Scientist: How does a small helical protein grip a surface where greasy side chains, a leucine, a tryptophan and a tyrosine among them, lie between charged lysines, an arginine and an aspartate? That is the problem posed by this site on an ASCH domain-containing protein from metagenomes.

The target sequence, possibly one domain of the protein, is: MRIIGFSKKWEKFNNVEFTTFRFPRKDRDWSADEEVQVVLKPRSKEREPLGVARIIHKETLAIRDISKYEAVLDGFANCLDMWLWLGKPKQDKLINKLTLRWLF

The starting design, a 72-residue minibinder, is: MEELIKEYIRFVKFAKGDKAYPELLKRLIKEAKSEEDRKSYEEFLKRDKEEDKEYPKEAERLLRLIEEAAAQ

In silico complex, binder last:
């Protein structure tokens, strides 16, 4: 079971289902139906396991195709806020939208 | 039902909009130091205008679904 890490405790974690946007991994990308351990700050002394979730949906899209609604659901004020968080990626760069559902 | 109602409330709130955001984007377009940044700001502004037209329609659709479910 792989660890999916977050750098802060997002309000979206209180929902039954929530999203995260992750650039594709070269070695082993995230897969639909994969079960993952959700961990806060996994590489620090403040490491906190938050629970177990399933990736119930994976959608690949360009940065320019992320809607304002999707950005807000993911915990950002708007698309600009999310874009800055992601490091100002080019608008045609591909990213995965992962939908996670808590199992507990 | 509860998730449908929560989604409806989000869209109603979103449909009222954030008028400061498009004004910020216009300022960023004027002040952009790189062409790549300006293009990104312009894309966000264009999409904000288009999405703002759709959010009231989506709120209406969700309300109809809630009403249909409540009539069961």
């Amino acid at each position: 079971m792989r660890i999916i890490g977050f750098s802060k405790k997002w309000e979206k974690f209180n929902n039954v289902e929530f999203t995260t946007f992750r650039f594709p991994r070269k070695d082993r990308d995230w897969s639909a139906d994969e079960e993952v351990q959700v961990v806060l700050k996994p590489r620090s002394k403040e490491r906190e396991p938050l629970g177990v979730a399933r990736i119930i949906h994976k959608e690949t899209l360009a940065i320019r195709d992320i809607s304002k609604y999707e950005a807000v659901l993911d915990g950002f004020a708007n698309c600009l806020d999310m874009w800055l968080w992601l490091g100002k990626p080019k608008q045609d760069k591909l990213i995965n939208k992962l939908t996670l559902r808590w199992l507990f | 039902m509860e998730e449908l109602i929560k989604e409806y409330i989000r869209f109603v709130k979103f449909a009222k909009g954030d008028k400061a955001y498009p004004e910020l984007l216009k300022r960023l377009i004027k002040e952009a130091k790189s062409e790549e940044d300006r293009k990104s700001y312009e894309e966000f502004l264009k999409r904000d205008k288009e999405e703002d037209k759709e959010y009231p329609k989506e709120a209406e659709r969700l309300l109809r679904l809630i009403e249909e479910a409540a009539a069961q």

Colleague: The structures are computer models, and every effect on binding is a prediction made by evaluating them, not a measurement. At the outset, the binder's first helix lies against the target's Tyr69, its second reaches target Leu80, and its long third helix runs past target Lys68 and Trp83.

Scientist: What happens if we change serine 40 to alanine, in the binder's third helix?

Colleague: The mutant ranks about level with the starting design. Ser40 rests against the target's Trp83 and Gln91 and hydrogen-bonds to the glutamine. Alanine touches both but has no hydroxyl for the bond, and binder Phe44 also loses touch with Gln91. That bond appears to contribute little, and the serine stays.

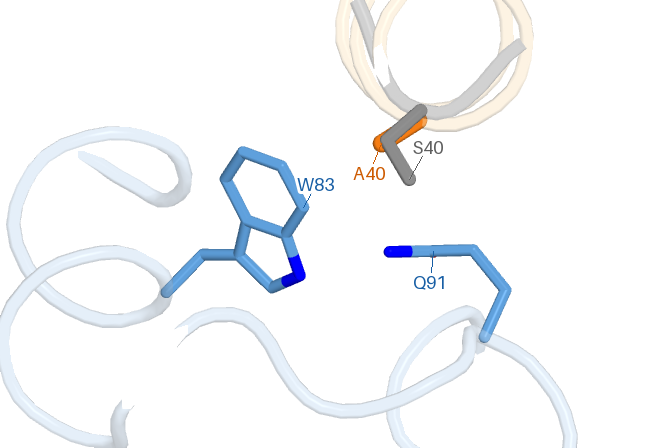
Serine 40 to alanine beside target Trp83 and Gln91, with the old side chain gray, the new one orange and the target's residues blue. These views use one predicted model apiece and draw its polar contacts as dashes; the text goes by what most predictions agree on, which may be fewer bonds.

Scientist: And lysine 49 to tyrosine, on the same helix?

Colleague: The prediction is essentially unchanged. Neither side chain makes lasting contact with the target. Elsewhere, binder Glu36 gains a salt bridge to target Lys90 while binder Phe44 leaves target Gln91, with no net benefit. The substitution is not kept.

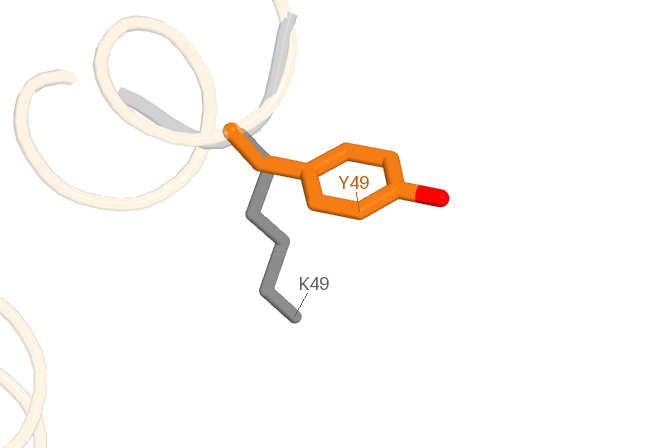
Lysine 49 to tyrosine, with no target residue near enough to be drawn.

Scientist: What about shortening the binder's glutamate 51 to aspartate?

Colleague: That comes out even, so the starting design stands. Both acids lie against the target's Ser67 and Lys68 and hydrogen-bond to the Lys68 backbone, so the shorter one seems able to do the same job. The salt bridge from binder Glu36 to target Lys90 appears here too.

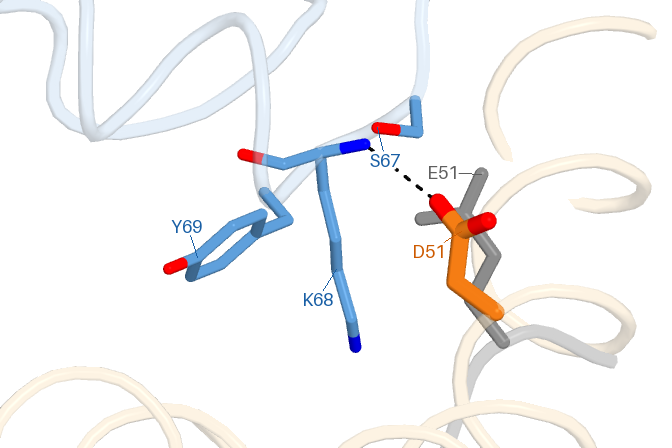
Glutamate 51 to aspartate near target Ser67, Lys68 and Tyr69.

Scientist: On the binder's first helix, how does phenylalanine 14 to tryptophan fare?

Colleague: It comes out behind in the prediction and is dropped. Phe14 nestles against the target's Lys68, Tyr69 and Val72, whereas tryptophan keeps the tyrosine and valine but loses the lysine. The larger double ring probably cannot settle into the same space, so more hydrophobic surface yields a poorer fit.

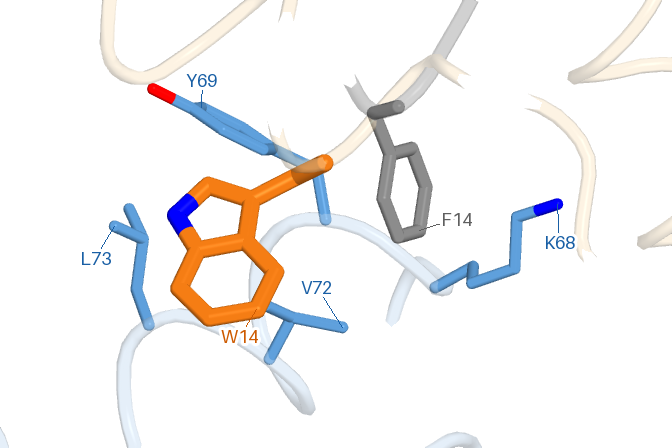
Phenylalanine 14 to tryptophan among target Lys68, Tyr69, Val72 and Leu73.

Scientist: Suppose we reverse a charge on that helix, with glutamate 7 to lysine.

Colleague: The ranking hardly moves. Glu7 hydrogen-bonds to the target's Tyr69, while lysine finds no stable partner. The bond may be worth little because water can satisfy the same groups. Glu7 remains.

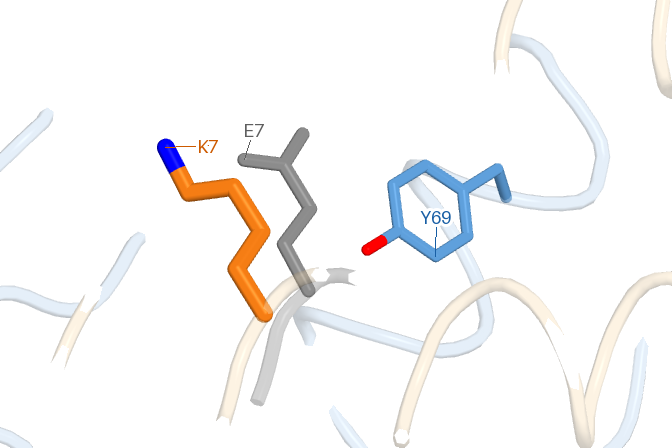
Glutamate 7 to lysine beside target Tyr69.

Scientist: Back on the third helix, what does phenylalanine 44 to leucine do?

Colleague: This mutant ranks higher and becomes the best design so far. Phe44 contacts the target's Cys79, Leu80, Trp83 and Gln91. Leucine retains Cys79 and Leu80, and binder Ser40 loses its hydrogen bond to Gln91, but binder Leu28 now reaches target Leu80. One reading is that a smaller hydrophobic side chain lets the binder's helices close more snugly around that leucine.

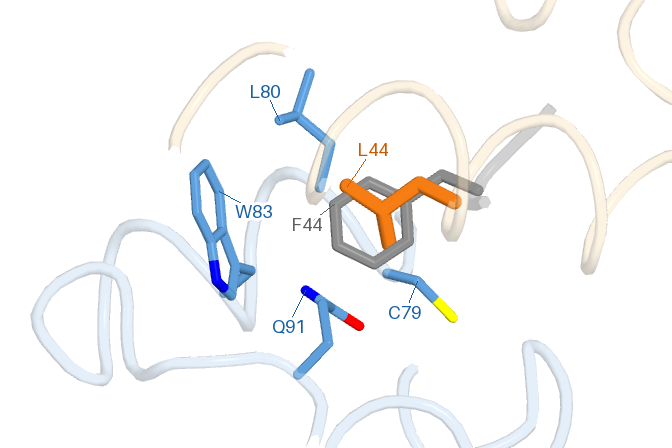
Phenylalanine 44 to leucine near target Cys79, Leu80, Trp83 and Gln91.

Scientist: With Leu44 in place, what about the binder's tyrosine 55 to phenylalanine?

Colleague: It ranks lower than the best design so far, so the tyrosine stays. Both rings lean on the target's Lys68, but only tyrosine has the hydroxyl that bonds to the backbone of target Tyr69. Losing that bond is the likeliest explanation in this design.

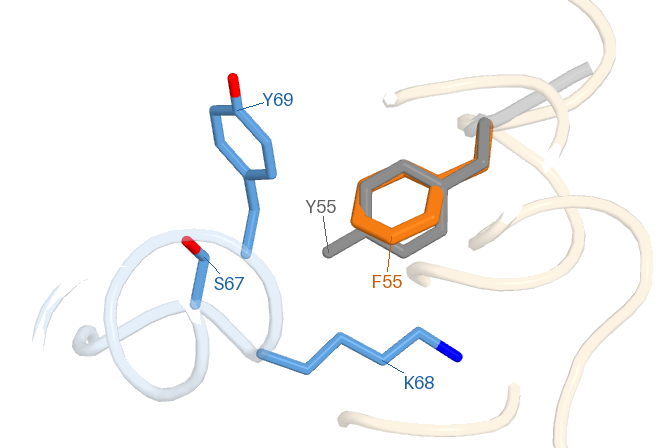
Tyrosine 55 to phenylalanine beside target Ser67, Lys68 and Tyr69.

Scientist: And glutamate 36 to leucine, near the start of the third helix?

Colleague: The prediction is a tie, and Glu36 is retained. Either side chain rests on the target's Lys90, which suggests that the negative charge is dispensable here. Binder Arg47 gains a hydrogen bond to the backbone of target Arg64, without lifting the ranking.

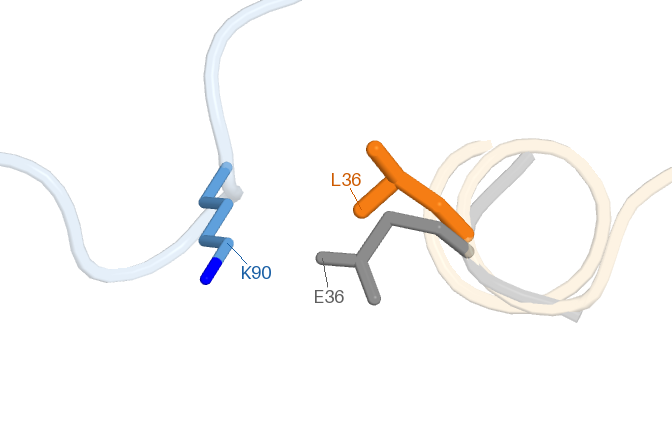
Glutamate 36 to leucine next to target Lys90.

Scientist: How does arginine 10 to leucine do, on the binder's first helix?

Colleague: It comes out ahead in the prediction and joins Leu44 in the best design so far. Arg10 lies against the target's Tyr69 and Leu73, while leucine holds only Tyr69 in this model. Plausibly, a nonpolar side chain suits this greasy patch better than a charged one that prefers water, though the contacts alone don't show why. Binder Tyr55 also loses its bond to the target's Tyr69 backbone, so that bond is not required in every setting.

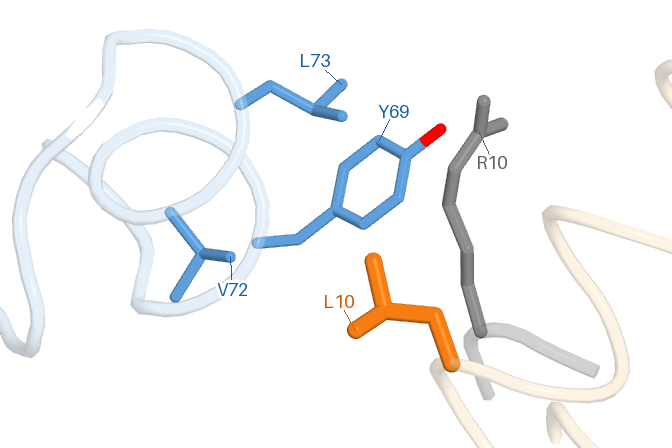
Arginine 10 to leucine near target Tyr69, Val72 and Leu73.

Scientist: What about aspartate 48 to histidine, on the third helix?

Colleague: The mutant ranks higher, so His48 is carried forward with both leucines. Asp48 forms a salt bridge with target Lys68 in the starting design, but by this stage it has no persistent contact with the target, and neither does histidine. The contacts leave this gain unexplained.

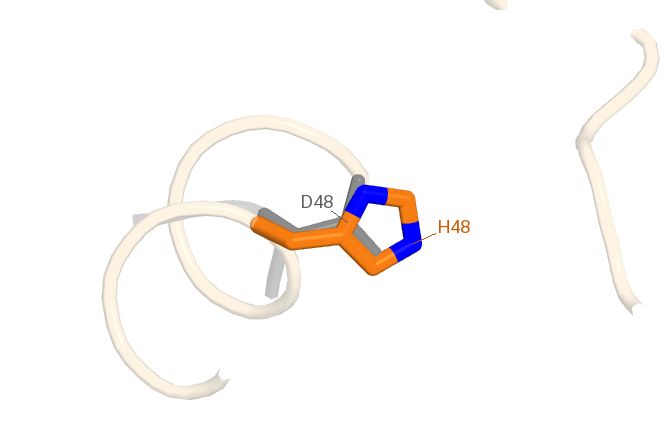
Aspartate 48 to histidine, with no target residue within drawing range.

Scientist: What if the binder's position 7 turns hydrophobic, glutamate 7 to isoleucine?

Colleague: It draws level with the best design so far and is not adopted. Glu7 now simply rests against the target's Tyr69, and isoleucine does likewise. Extra hydrophobicity appears to earn nothing at this position.

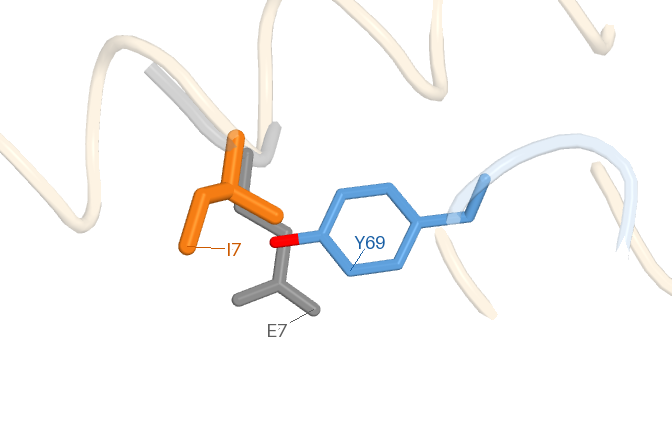
Glutamate 7 to isoleucine against target Tyr69.

Scientist: And arginine 47 to glutamate, on the binder's third helix?

Colleague: That comes out far behind in the prediction and is discarded. Arg47 hydrogen-bonds to the backbone of the target's Arg64 and Asp65 and lies against the aspartate. The mutant cannot be placed on the target reliably, so its contacts are unknown. A negative charge could be repelled by Asp65 and nearby backbone oxygens, but that is an inference.

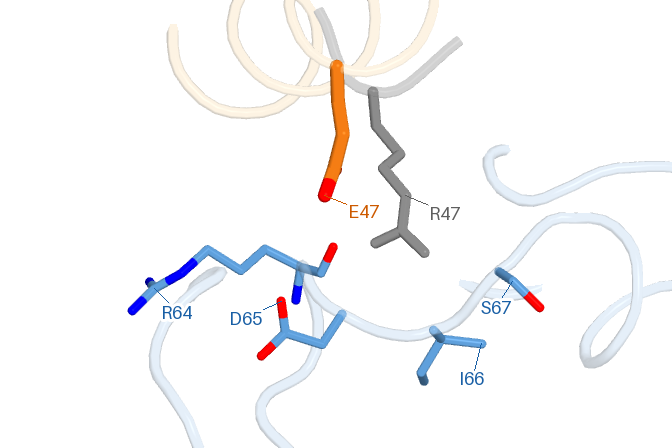
Arginine 47 to glutamate, with the mutant laid onto the earlier design's pose, near target Arg64, Asp65, Ile66 and Ser67.

Scientist: On the binder's second helix, what comes of tyrosine 21 to tryptophan?

Colleague: It ranks much lower, and Tyr21 stays. Tyrosine fits against the target's Asn78 and Leu80 and hydrogen-bonds to the Leu80 backbone. Tryptophan touches both and adds target Cys79, but the bond disappears and the binder shifts position. Binder Leu10 comes away from target Val72, and binder Glu36 from target Lys90. Bulk and the missing hydroxyl may both contribute, and this mutant cannot separate them.

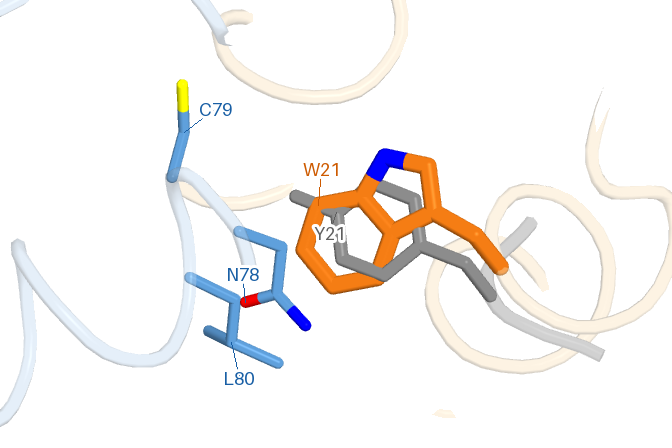
Tyrosine 21 to tryptophan beside target Asn78, Cys79 and Leu80.

Scientist: Does glutamate 7 to lysine behave differently now that the binder carries Leu10, Leu44 and His48?

Colleague: It again ranks about the same and is left out. This time lysine rests on the target's Tyr69, just as glutamate does. With acidic, basic and hydrophobic side chains all faring alike, position 7 looks permissive.

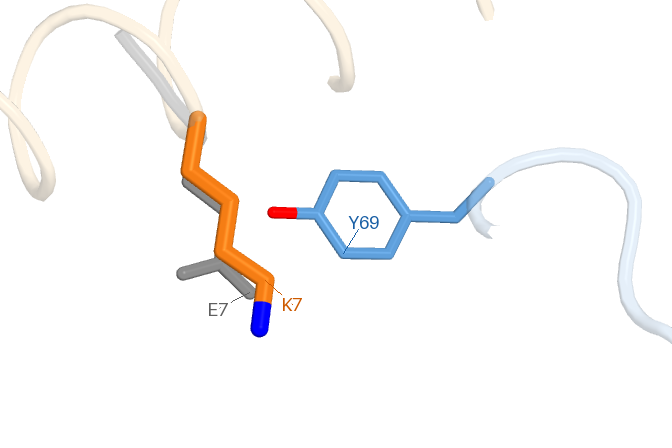
Glutamate 7 to lysine in the updated design, beside target Tyr69.

Scientist: What about trimming the binder's leucine 10 to valine?

Colleague: The prediction shows no real difference, so leucine is kept. In the best design so far, Leu10 reaches both Tyr69 and Val72 of the target. Valine reaches only the tyrosine, and binder Glu36 loses contact with target Lys90. This fits the idea that being nonpolar matters more here than length.

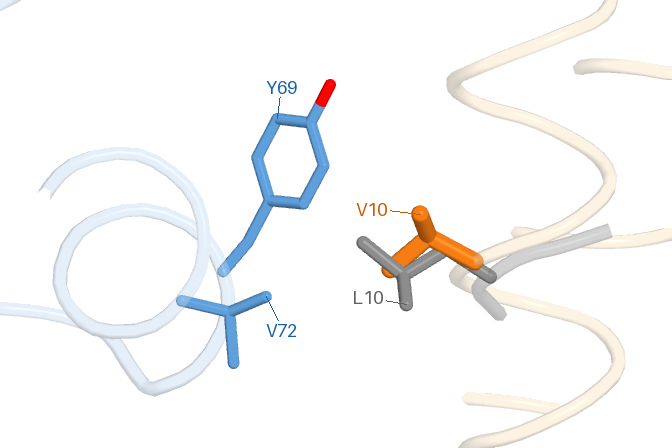
Leucine 10 to valine near target Tyr69 and Val72.

Scientist: And the binder's arginine 47 to isoleucine?

Colleague: The two rank about equally, and arginine remains. Isoleucine gives up the hydrogen bonds to the target's Arg64 and Asp65 backbone and instead packs against Arg64. Neither those bonds nor the positive charge seems essential, which suggests that glutamate's trouble comes from the negative charge it brings.

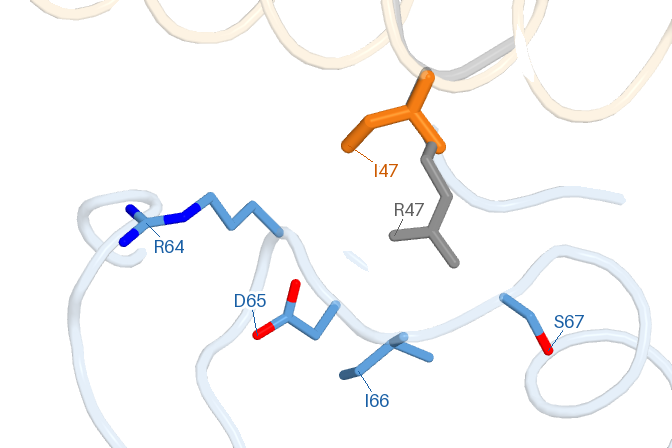
Arginine 47 to isoleucine near target Arg64, Asp65, Ile66 and Ser67.

Scientist: Which design is best overall?

Colleague: The one combining phenylalanine 44 to leucine, arginine 10 to leucine and aspartate 48 to histidine. It comes out far ahead of the start in the prediction, with a confidently modelled interface in which Leu44 also touches target Trp83.

Its sequence is: MEELIKEYILFVKFAKGDKAYPELLKRLIKEAKSEEDRKSYEELLKRHKEEDKEYPKEAERLLRLIEEAAAQ

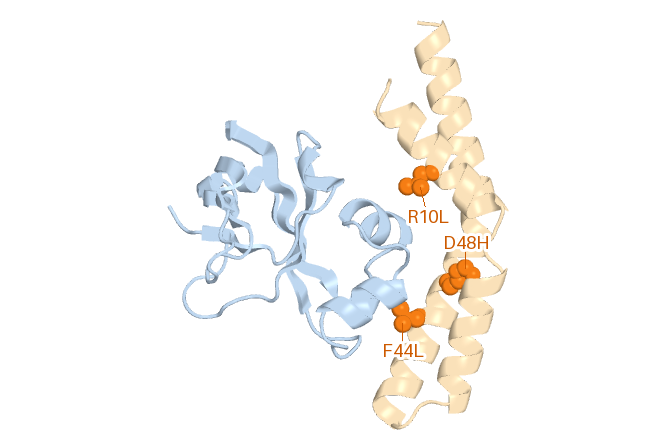
The whole final complex, with the target pale blue, the binder pale orange and the side chains that differ from the start as orange spheres.

Scientist: So what does this target want from a binder?

Colleague: The predictions favor well-fitted hydrophobic side chains on two patches. Around the target's Leu80 and Trp83, they favor leucine over phenylalanine at binder position 44, supported in the model by binder Leu24, Leu25, Leu28 and Tyr41, with Tyr21 bonding to the target's backbone. Around the target's Lys68, Tyr69 and Val72, they favor binder Phe14 and a leucine or valine at 10, alongside Phe11. Tyrosine is preferred to phenylalanine at binder position 55, and histidine to aspartate at 48, the latter for unclear reasons.

Binder positions 7, 36, 40, 49 and 51 tolerate the substitutions tried, and position 47 accepts arginine or isoleucine. The predictions argue against tryptophan at 14 and, most strongly, against tryptophan at 21 or glutamate at 47.